The target is a bacterial DUF4160 domain-containing protein.

Target sequence: MPTLKHFRHCRLTIYPNEHGTPHFHLEFVDGDRCSVAIETLEILIGEVRPARKMTEALAWAGENRELLLEKWEEITR

Starting antibody Fv, with heavy (HC) and light (LC) chains each numbered sequentially: VH: QVQLQQSGPRLVRPSQTLSLTCAISGDSDYKYLYWLSWIRQSPSRGLEWLGRTLWESPDMNDYAVSVKSRITVNPDTSRNQFTLQLNSVTPEDTALYYCARMSIAYGPFDIWGQGTLVTVSS VL: QSALTQPASVSGSPGQSITISCTGTSSDVGGYNRVSWYQQHPDKAPKVLLYEVSKRASGVSSRFSGSKSGNTASLTISGLQAEDQADYHCSSRASNRPAVFGGGTKLTVL

Folding the sequences together gives this model.
Amino acid sequence: MPTLKHFRHCRLTIYPNEHGTPHFHLEFVDGDRCSVAIETLEILIGEVRPARKMTEALAWAGENRELLLEKWEEITR
Amino acid sequence: QVQLQQSGPRLVRPSQTLSLTCAISGDSDYKYLYWLSWIRQSPSRGLEWLGRTLWESPDMNDYAVSVKSRITVNPDTSRNQFTLQLNSVTPEDTALYYCARMSIAYGPFDIWGQGTLVTVSS
Amino acid sequence: QSALTQPASVSGSPGQSITISCTGTSSDVGGYNRVSWYQQHPDKAPKVLLYEVSKRASGVSSRFSGSKSGNTASLTISGLQAEDQADYHCSSRASNRPAVFGGGTKLTVL
């Protein structure tokens, strides 16, 4: 699976064969996971507790929105 | 409802360290969703972004190249504050200093402190 | 210096429309849809008007609108009012920093 970025508590991945709203997945070391819309950083599916452990991943994703949209197009073609 | 209140000295001598504090009041449960930034304003340079920190994630700190060797921005979580330290100041660091916040979803700087005019002179 | 170029001043009469330009490069205004506009009255901190080129901040009048073409963003103020007299600053995400600002534009309402 093409992990795009590793963080201290999770990994960020865009899977092939996805469609709909451009999104990425976060998988946490404690087993929590969610999908997140690239353009809004809103959680689409899943739940992460406590929510503040998403901060590093969300901050990076916000800084790299344009890159993530490019990777979405490349990976999900 | 969230407010940023600044404090710190207004006069600093050359070669000393400029230290400013920005207190956060209001909705403290959501500070981790915002970059906490320092921006300064002078007639010659206009508005200039200096650096930022992320609440409880100081390894995410980011600094302007022009001041990177001299600047530190730190949260003080026990006091609901964050600080600016700028070392080795010169008269060119004379400016109106603002703290401000920006959503990690890349919103604008939506809340600003009142500003602190700092003069660097002998 | 600021990386973004704004006119130093603009003027208009009550009821008119005016436009303030903000020109950068492909590494900031042209490369991202992350342009913001701030209004600053004398002795006050900047207040956000627009973000992401054209989105209005909460409570901001629809008289303020924004657009971008290539490396140039524009703020348009319609139905000009005396209280619109202020300095206006643009900002953009840049490739090497989260924000670069324009030099500011002084709007005079005559």
């Amino acid at each position: 699976m093409p992990t795009l970025k590793h963080f201290r508590h999770c990994r960020l991945t865009i899977y092939p064969n996805e469609h709909g709203t451009p999104h990425f997945h976060l998988e946490f070391v404690d087993g929590d996971r969610c999908s997140v819309a690239i353009e809004t950083l809103e959680i689409l599916i899943g739940e992460v507790r406590p929510a503040r452990k998403m901060t590093e991943a969300l901050a990076w994703a916000g800084e790299n929105r344009e890159l993530l949209l490019e990777k979405w197009e490349e990976i999900t073609r | 409802q969230v407010q940023l209140q600044q404090s710190g000295p207004r006069l600093v001598r050359p070669s000393q360290t400029l230290s400013l504090t920005c207190a956060i009041s209001g909705d403290s449960d959501y500070k981790y969703l915002y970059w906490l930034s320092w921006i300064r304003q002078s007639p010659s340079r206009g508005l200039e972004w200096l650096g930022r920190t992320l609440w409880e994630s100081p390894d995410m700190n980011d600094y302007a190249v022009s001041v990177k060797s001299r600047i530190t921005v730190n949260p003080d979580t026990s006091r609901n504050q964050f600080t600016l330290q700028l070392n080795s100041v010169t008269p060119e660091d004379t400016a109106l200093y603002y703290c401000a916040r920006m959503s990690i979803a890349y919103g604008p700087f939506d809340i600003w402190g009142q500003g602190t005019l700092v003069t660097v002179s002998s | 210096q600021s990386a973004l170029t704004q006119p130093a001043s603009v003027s208009g009469s009550p009821g008119q429309s005016i436009t303030i330009s903000c020109t950068g490069t492909s590494s900031d205004v042209g490369g991202y849809n992350r342009v913001s506009w701030y209004q600053q009255h004398p002795d006050k901190a900047p207040k956000v008007l627009l973000y992401e080129v054209s989105k209005r901040a909460s409570g901001v009048s629809s008289r303020f609108s924004g657009s971008k073409s290539g490396n140039t963003a524009s703020l348009t103020i319609s139905g000009l009012q005396a209280e619109d007299q202020a300095d206006y600053h643009c900002s953009s995400r840049a490739s090497n920093r989260p924000a670069v600002f324009g030099g500011g534009t002084k709007l005079t309402v005559l």

All structures and effects on binding described here are computed predictions rather than measurements.

## Candidate 1: LC R34D

LC R34D, in CDR-L1, is predicted to weaken binding. The original arginine hydrogen-bonds to the backbone of target G62, forms a salt bridge with target E66 and lies against target R65 despite their shared positive charge. Aspartate pairs with R65 but gives up G62 and E66, and LC E52 loses its own bridge to R65. Relieving the repulsion apparently does not repay these losses, and the starting design remains the baseline.

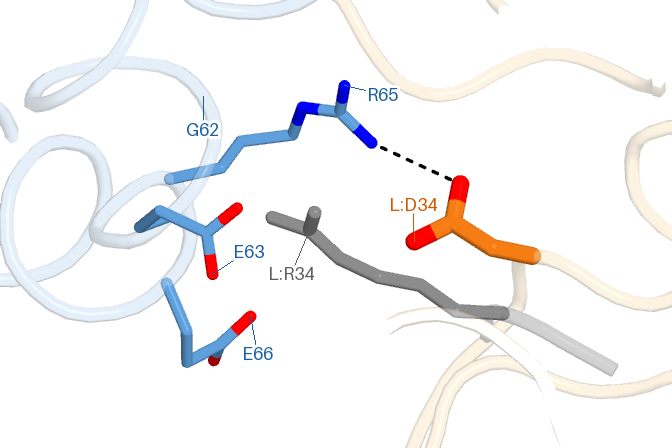
LC R34D near target G62, R65 and E66, with the old side chain gray, the new one orange and target residues blue. Only one of the repeated predictions is pictured each time, with dashes for its possible hydrogen bonds; the description keeps to bonds found in a majority of the models.

## Candidate 2: HC I104F with LC Y32N/R34Q

With HC I104F and LC Y32N/R34Q, predicted binding is greatly reduced. In the baseline, HC I104 in CDR-H3 rests against target L58 and A59, while both LC residues engage target E66. The candidate cannot be placed reliably on the target, so its contacts are unknown. Losing LC R34 again is a plausible cause, but the mutations cannot be judged separately. None is kept.

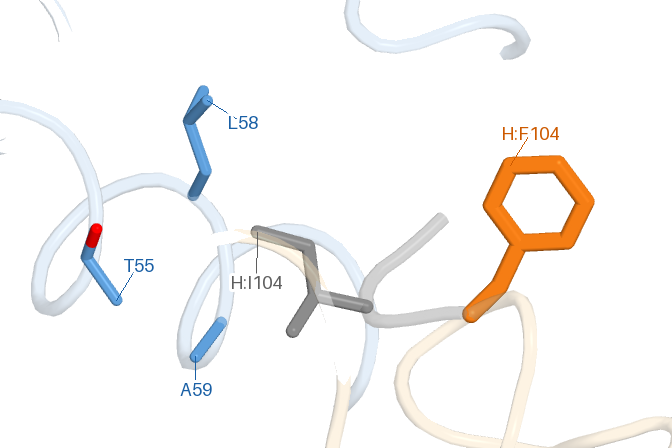
HC I104F, overlaid on the baseline pose, beside target T55, L58 and A59.

## Candidate 3: HC S57V

HC S57V, in CDR-H2, is predicted to strengthen binding. Serine only grazes target E56, whereas valine sits against both T55 and E56 on the target helix. Even polar residues offer carbon surface, and a small branched hydrophobe probably covers it better, enough to offset the lost contact between HC M60 and target E56. This candidate becomes the baseline.

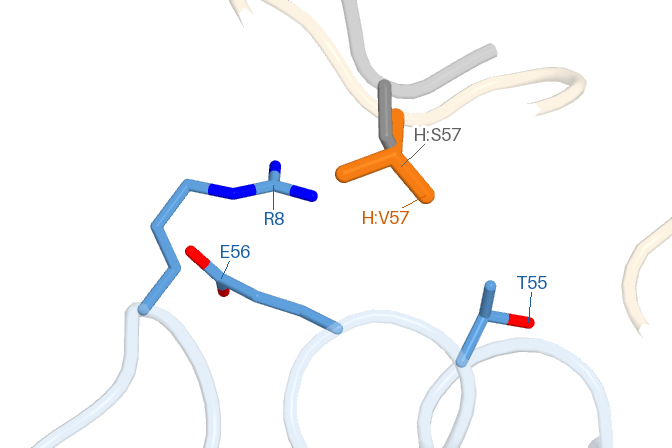
HC S57V with target R8, T55 and E56.

## Candidate 4: HC E56Y/D59G

The CDR-H2 pair HC E56Y/D59G is predicted to weaken binding sharply. HC E56 forms a salt bridge with target R52, which tyrosine replaces with simple packing. HC D59 has no persistent target contact in this baseline, and neither does glycine. The contacts alone do not account for so large a drop; glycine may loosen the loop, but its effect is not isolated. The baseline stands.

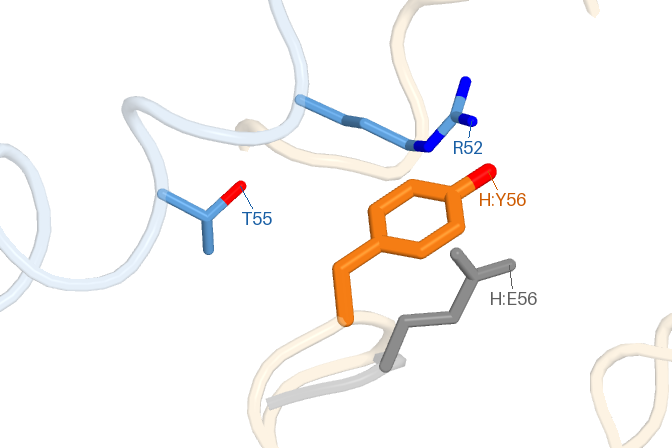
HC E56Y next to target R52 and T55.

## Candidate 5: HC E56F/I104F/G107L

Predicted binding is improved by HC E56F/I104F/G107L. HC F56 lies against target R52 in place of the salt bridge, so that bridge appears dispensable. HC F104 keeps the contacts with target L58 and A59 and also reaches T55, while HC L107 brushes target G62 and E63, which glycine did not engage.

Nearby, HC A105 gains contact with target T40 and a backbone hydrogen bond to target R65. HC Y32 loses its backbone hydrogen bond to target T55 but meets L58. Broader nonpolar coverage of the helix is a likely explanation, though no single mutation can take the credit. All three enter the baseline.

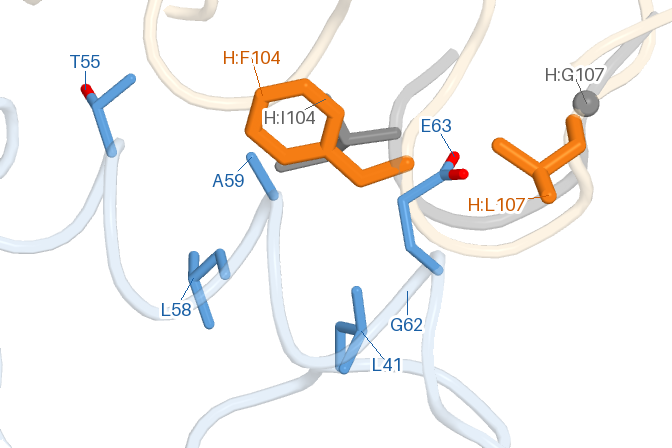
HC I104F/G107L among target T55, L58, A59, G62 and E63.

## Candidate 6: LC R93Q

LC R93Q, in CDR-L3, greatly reduces predicted binding. The arginine forms a salt bridge with target E63, and with glutamine no dependable complex emerges. Glutamine can donate hydrogen bonds but is neutral, which suggests that this acidic part of the target needs a positive partner. The mutation is dropped.

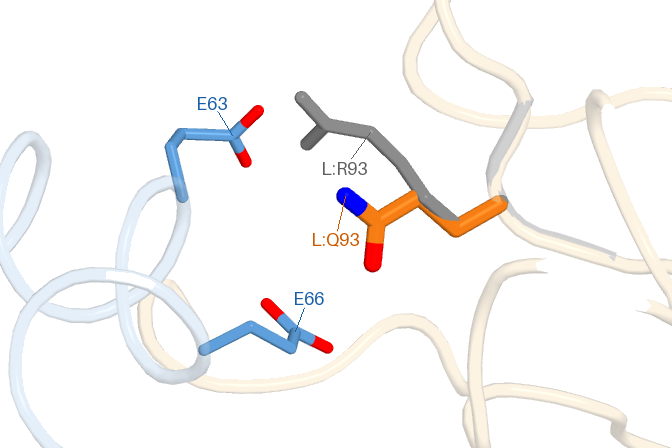
LC R93Q, superimposed on the baseline pose, with target E63 and E66.

## Candidate 7: HC S28T/F56Y/F104L

HC S28T/F56Y/F104L leaves predicted binding essentially unchanged. HC position 28 makes no lasting contact with either side chain, and HC Y56 meets target R52 as phenylalanine does. HC L104 holds target L58 and A59 but no longer reaches T55, which regains its hydrogen bond with the HC Y32 backbone. These small changes may cancel one another. The baseline is retained.

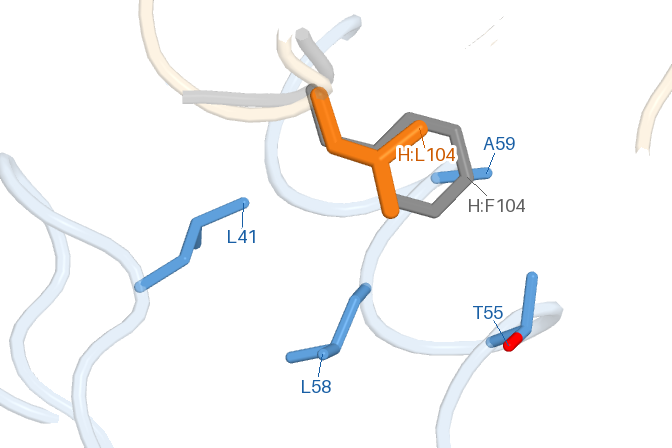
HC F104L beside target L41, T55, L58 and A59.

## Candidate 8: HC F56Q/L107Y

HC F56Q/L107Y is predicted to weaken binding severely. It removes the ring that covers target R52 and puts a bulkier residue where leucine skims target G62 and E63. Lost packing or crowding against the helix could each be responsible, but without a trustworthy model of the complex, both remain conjecture. Neither mutation is carried forward.

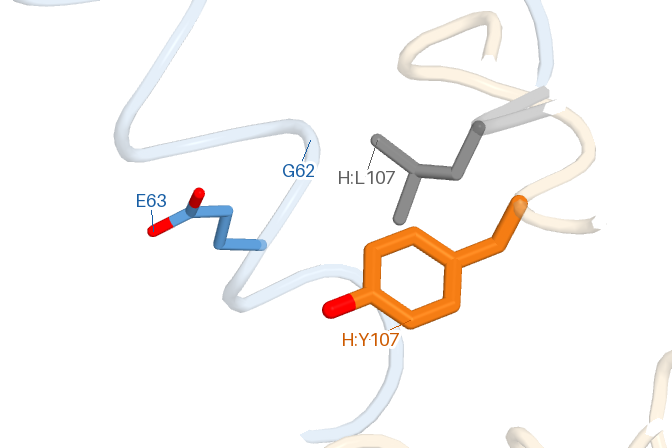
HC L107Y near target G62 and E63.

## Candidate 9: LC R34K

With LC R34K, predicted binding is greatly reduced. Lysine preserves the charge, yet the binder no longer finds a well-defined position on the target. The broad guanidinium group of arginine can donate hydrogen bonds in several directions, which may be what lets it span the target G62 backbone and E66 while lying along R65. Charge alone seems insufficient, and arginine stays.

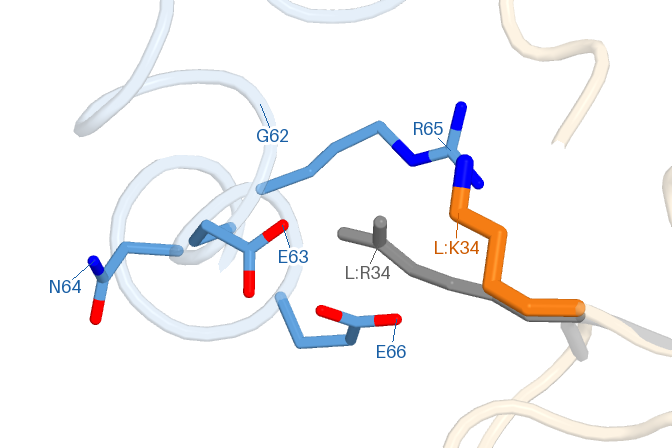
LC R34K, placed on the baseline pose, with target G62, R65 and E66.

## Candidate 10: HC F56L/A105T

HC F56L/A105T is predicted to weaken binding. HC L56 still contacts target R52, and HC T105 keeps alanine's contacts with target T40 and L41 and its backbone hydrogen bond to R65. Elsewhere, HC Y32 loses contact with target L58. Such similar contacts explain little, although leucine may cover the flat end of an arginine less well than a ring does. The baseline is unchanged.

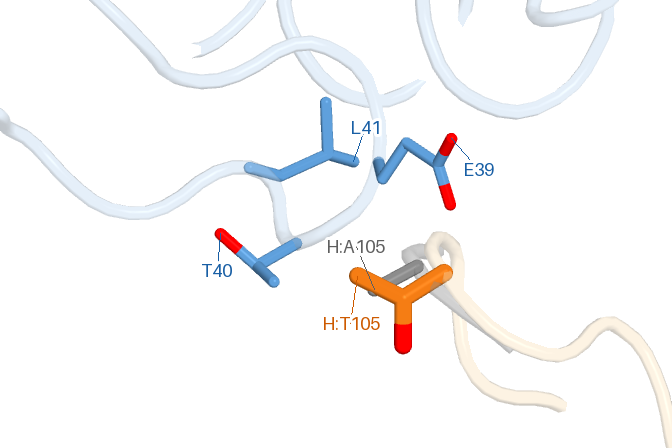
HC A105T beside target E39, T40 and L41.

## Candidate 11: HC Y32H/V57K/F104L

Predicted binding falls steeply with HC Y32H/V57K/F104L. HC Y32, in CDR-H1, spans target A51, R52 and L58, whereas histidine retains only A51. HC K57 keeps valine's contacts and adds a salt bridge to target E56, while HC L104 lets go of target T55.

Because F104L is tolerated in candidate 7, suspicion falls on the other mutations, particularly the smaller, more polar ring at HC position 32. A new salt bridge does not guarantee a better candidate, and this one is set aside.

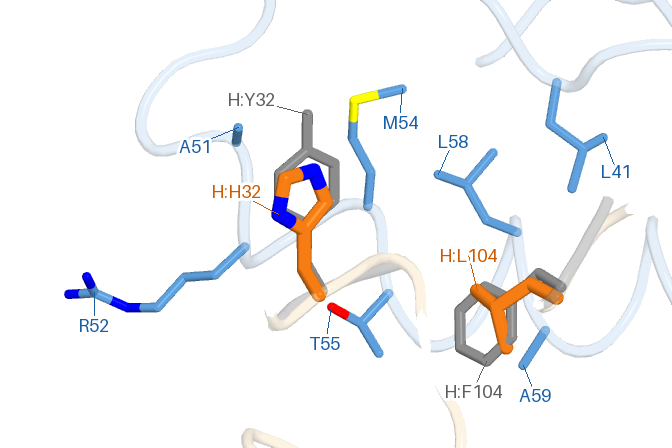
HC Y32H/F104L among target A51, R52, T55, L58 and A59.

## Candidate 12: HC F104R/L107W with LC N33D

Combining HC F104R/L107W with LC N33D is predicted to weaken binding greatly. No reliable bound arrangement is found, leaving only the old contacts as a guide. Arginine brings a charge to the largely nonpolar patch around target L58 and A59, and tryptophan adds bulk near target G62 and E63. Either might outweigh any attraction between LC D33 and target R65, which the original asparagine only brushes. The baseline holds.

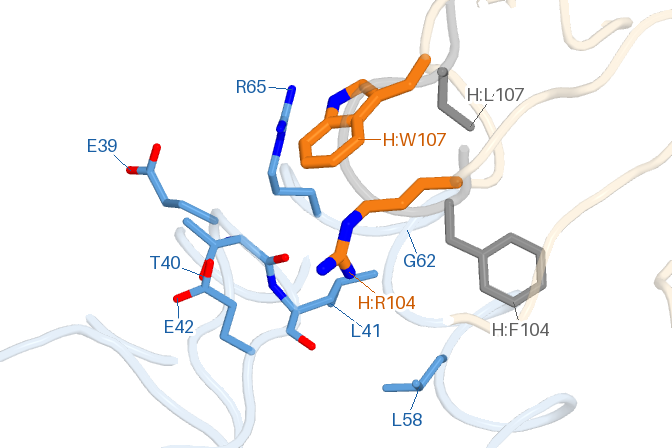
HC F104R/L107W, overlaid on the baseline pose, near target L41, L58, G62 and R65.

## Candidate 13: HC F104L/A105Y/Y106H

For the CDR-H3 mutations HC F104L/A105Y/Y106H, predicted binding is much reduced. The binder shifts on the target. HC L104 leaves target T55, L58 and A59 for a backbone-to-backbone hydrogen bond with I43. HC Y105 exchanges target T40, L41 and R65 for contact with I43 and M54 and a hydrogen bond to the V48 backbone. HC H106 loses tyrosine's faint contact with target E39 and T40.

Tyrosine may be too large for the space that alanine occupies, forcing a less favorable arrangement. These mutations are discarded.

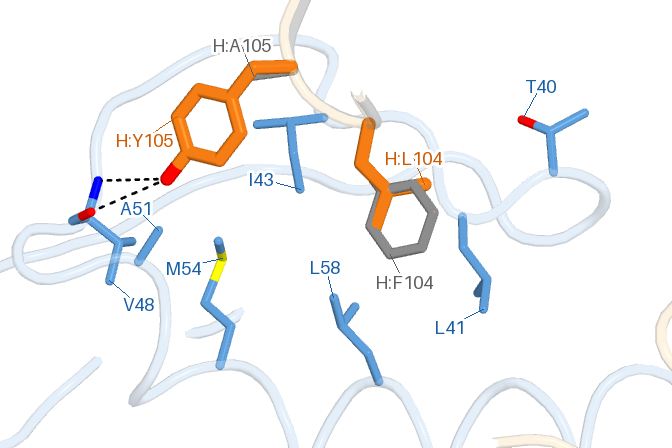
HC F104L/A105Y near target I43, V48 and M54, with the old binder superimposed on the new pose.

## Candidate 14: HC Y106T

Predicted binding is about the same with HC Y106T. The tyrosine only grazes target E39 and T40, and threonine makes no persistent contact. The ring therefore seems to contribute little in this baseline, which is kept as it is.

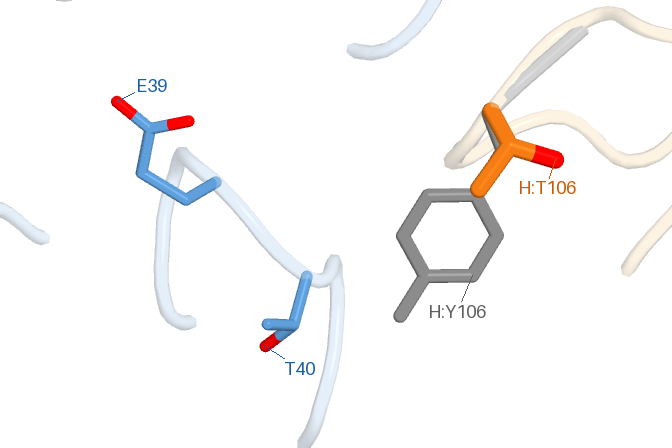
HC Y106T with target E39 and T40.

## Candidate 15: HC F104V

HC F104V is predicted to weaken binding. Valine contacts target L58 and A59 but falls short of T55, and the HC Y32 backbone hydrogen bond to T55 returns. Leucine does the same in candidate 7 without a net penalty. Here, however, HC A105 also loses its contact with target T40 and its backbone hydrogen bond to R65. A larger residue at HC 104 may thus help position the neighboring loop backbone. Phenylalanine remains.

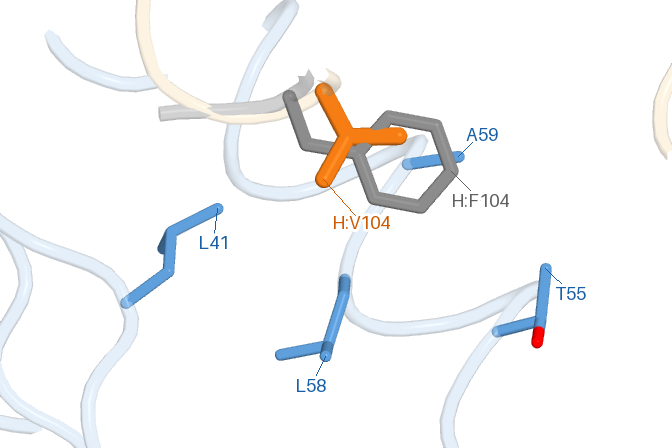
HC F104V next to target L41, T55, L58 and A59.

## Candidate 16: HC L54D/F56L/F104V

HC L54D/F56L/F104V reduces predicted binding drastically. The modelled complex is too uncertain to reveal new contacts. F56L and F104V each appear in earlier candidates with reduced predicted binding, and L54D now puts a carboxylate where leucine covers target T55 and A59. Burying a charge without a partner would be costly, although its share of the effect is unknown. Nothing is carried forward.

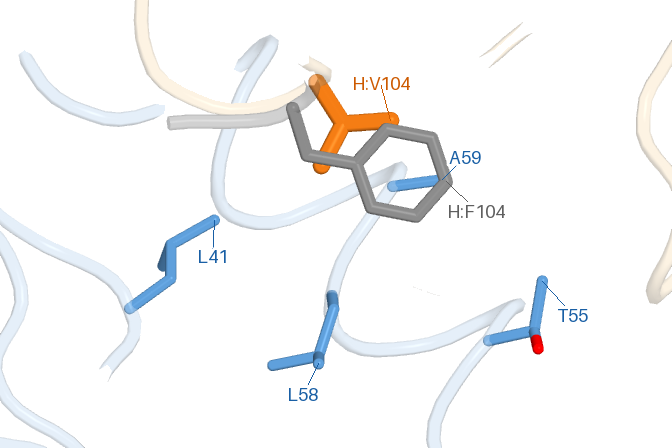
HC F104V, placed on the baseline pose, with target L41, T55, L58 and A59.

## Candidate 17: HC M60K with LC R93K

Together, HC M60K and LC R93K are predicted to strengthen binding. LC K93 preserves the salt bridge with target E63 and adds a hydrogen bond to its backbone. HC M60 touches target E56 in this baseline, whereas lysine has no fixed partner, though its charge may suit the acidic surroundings.

Other contacts rearrange. HC Y32 trades target R52 for M54 and T55, HC Y106 settles against target E39, and HC A105 releases target T40 and L41. The result fits the need for a positive charge at LC 93 inferred from candidate 6, but neither mutation is tested alone. Both join the baseline.

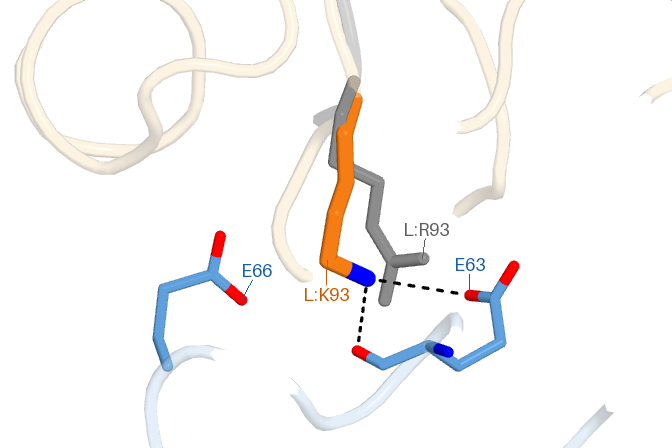
LC R93K beside target E63 and E66.

## Candidate 18: LC Y32F

With LC Y32F, predicted binding is effectively unchanged. Either ring makes only glancing contact with target E66, so the hydroxyl appears to matter little. LC K93 loses its hydrogen bond to the target E63 backbone without an evident penalty, which cautions against crediting that bond for the previous gain. The mutation is not adopted.

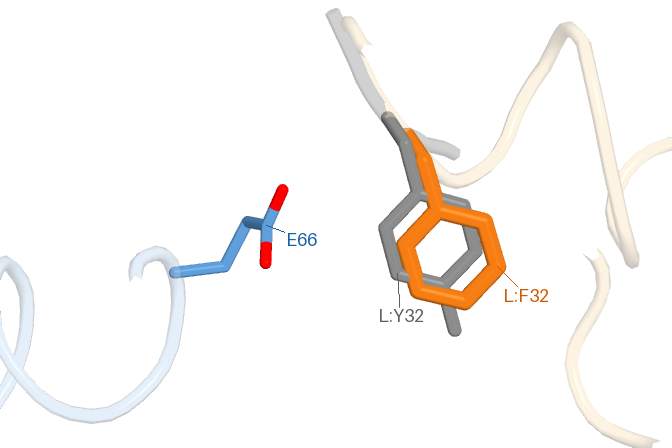
LC Y32F near target E66.

## The final design

Candidate 17 is the best design overall, carrying HC E56F/S57V/M60K/I104F/G107L and LC R93K. Its predicted binding is greatly improved over the start, and its interface is modelled with confidence.

Final sequence: VH: QVQLQQSGPRLVRPSQTLSLTCAISGDSDYKYLYWLSWIRQSPSRGLEWLGRTLWFVPDKNDYAVSVKSRITVNPDTSRNQFTLQLNSVTPEDTALYYCARMSFAYLPFDIWGQGTLVTVSS VL: QSALTQPASVSGSPGQSITISCTGTSSDVGGYNRVSWYQQHPDKAPKVLLYEVSKRASGVSSRFSGSKSGNTASLTISGLQAEDQADYHCSSKASNRPAVFGGGTKLTVL

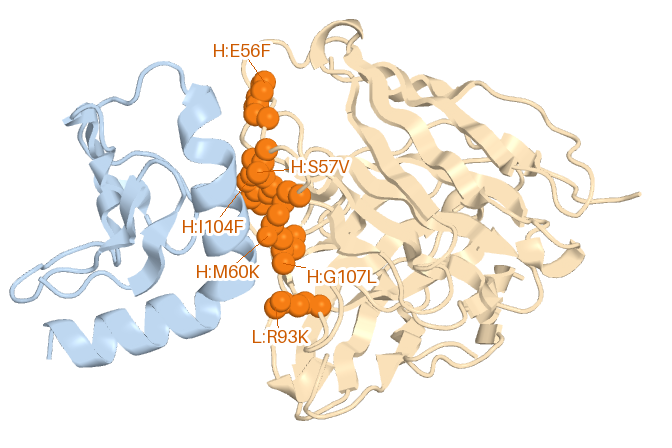
The whole final complex, with the target pale blue, the binder pale orange and side chains that differ from the start as orange spheres.

## What this target wants from a binder

The predictions favor nonpolar HC side chains along the target's helical surface from A51 to A59. HC Y32 spreads over target A51, M54, T55 and L58, while HC W35, L54, V57 and F104 gather around target T55 and A59. HC 104 suits a large hydrophobe, with phenylalanine retained and leucine tolerated in one combination. A small hydrophobe suits HC 57, and an aromatic ring at HC 56 appears to suit target R52.

Farther along the helix, HC L107 rests against target E63, and the predictions favor specific charge pairs. LC 34 needs arginine, among the residues tried, to join target G62 and E66. LC 93 accepts arginine or lysine opposite target E63, which also pairs with HC R52, and LC E52 balances target R65. HC 106 and LC 32 each tolerate a single substitution and seem less demanding.

The predictions argue against replacing LC R34, neutralizing LC 93 or shrinking HC 104 to valine. With less certainty, because the mutations come in groups, they also disfavor charges at HC 54 and 104, histidine at HC 32, glycine at HC 59 and large rings at HC 105 and 107.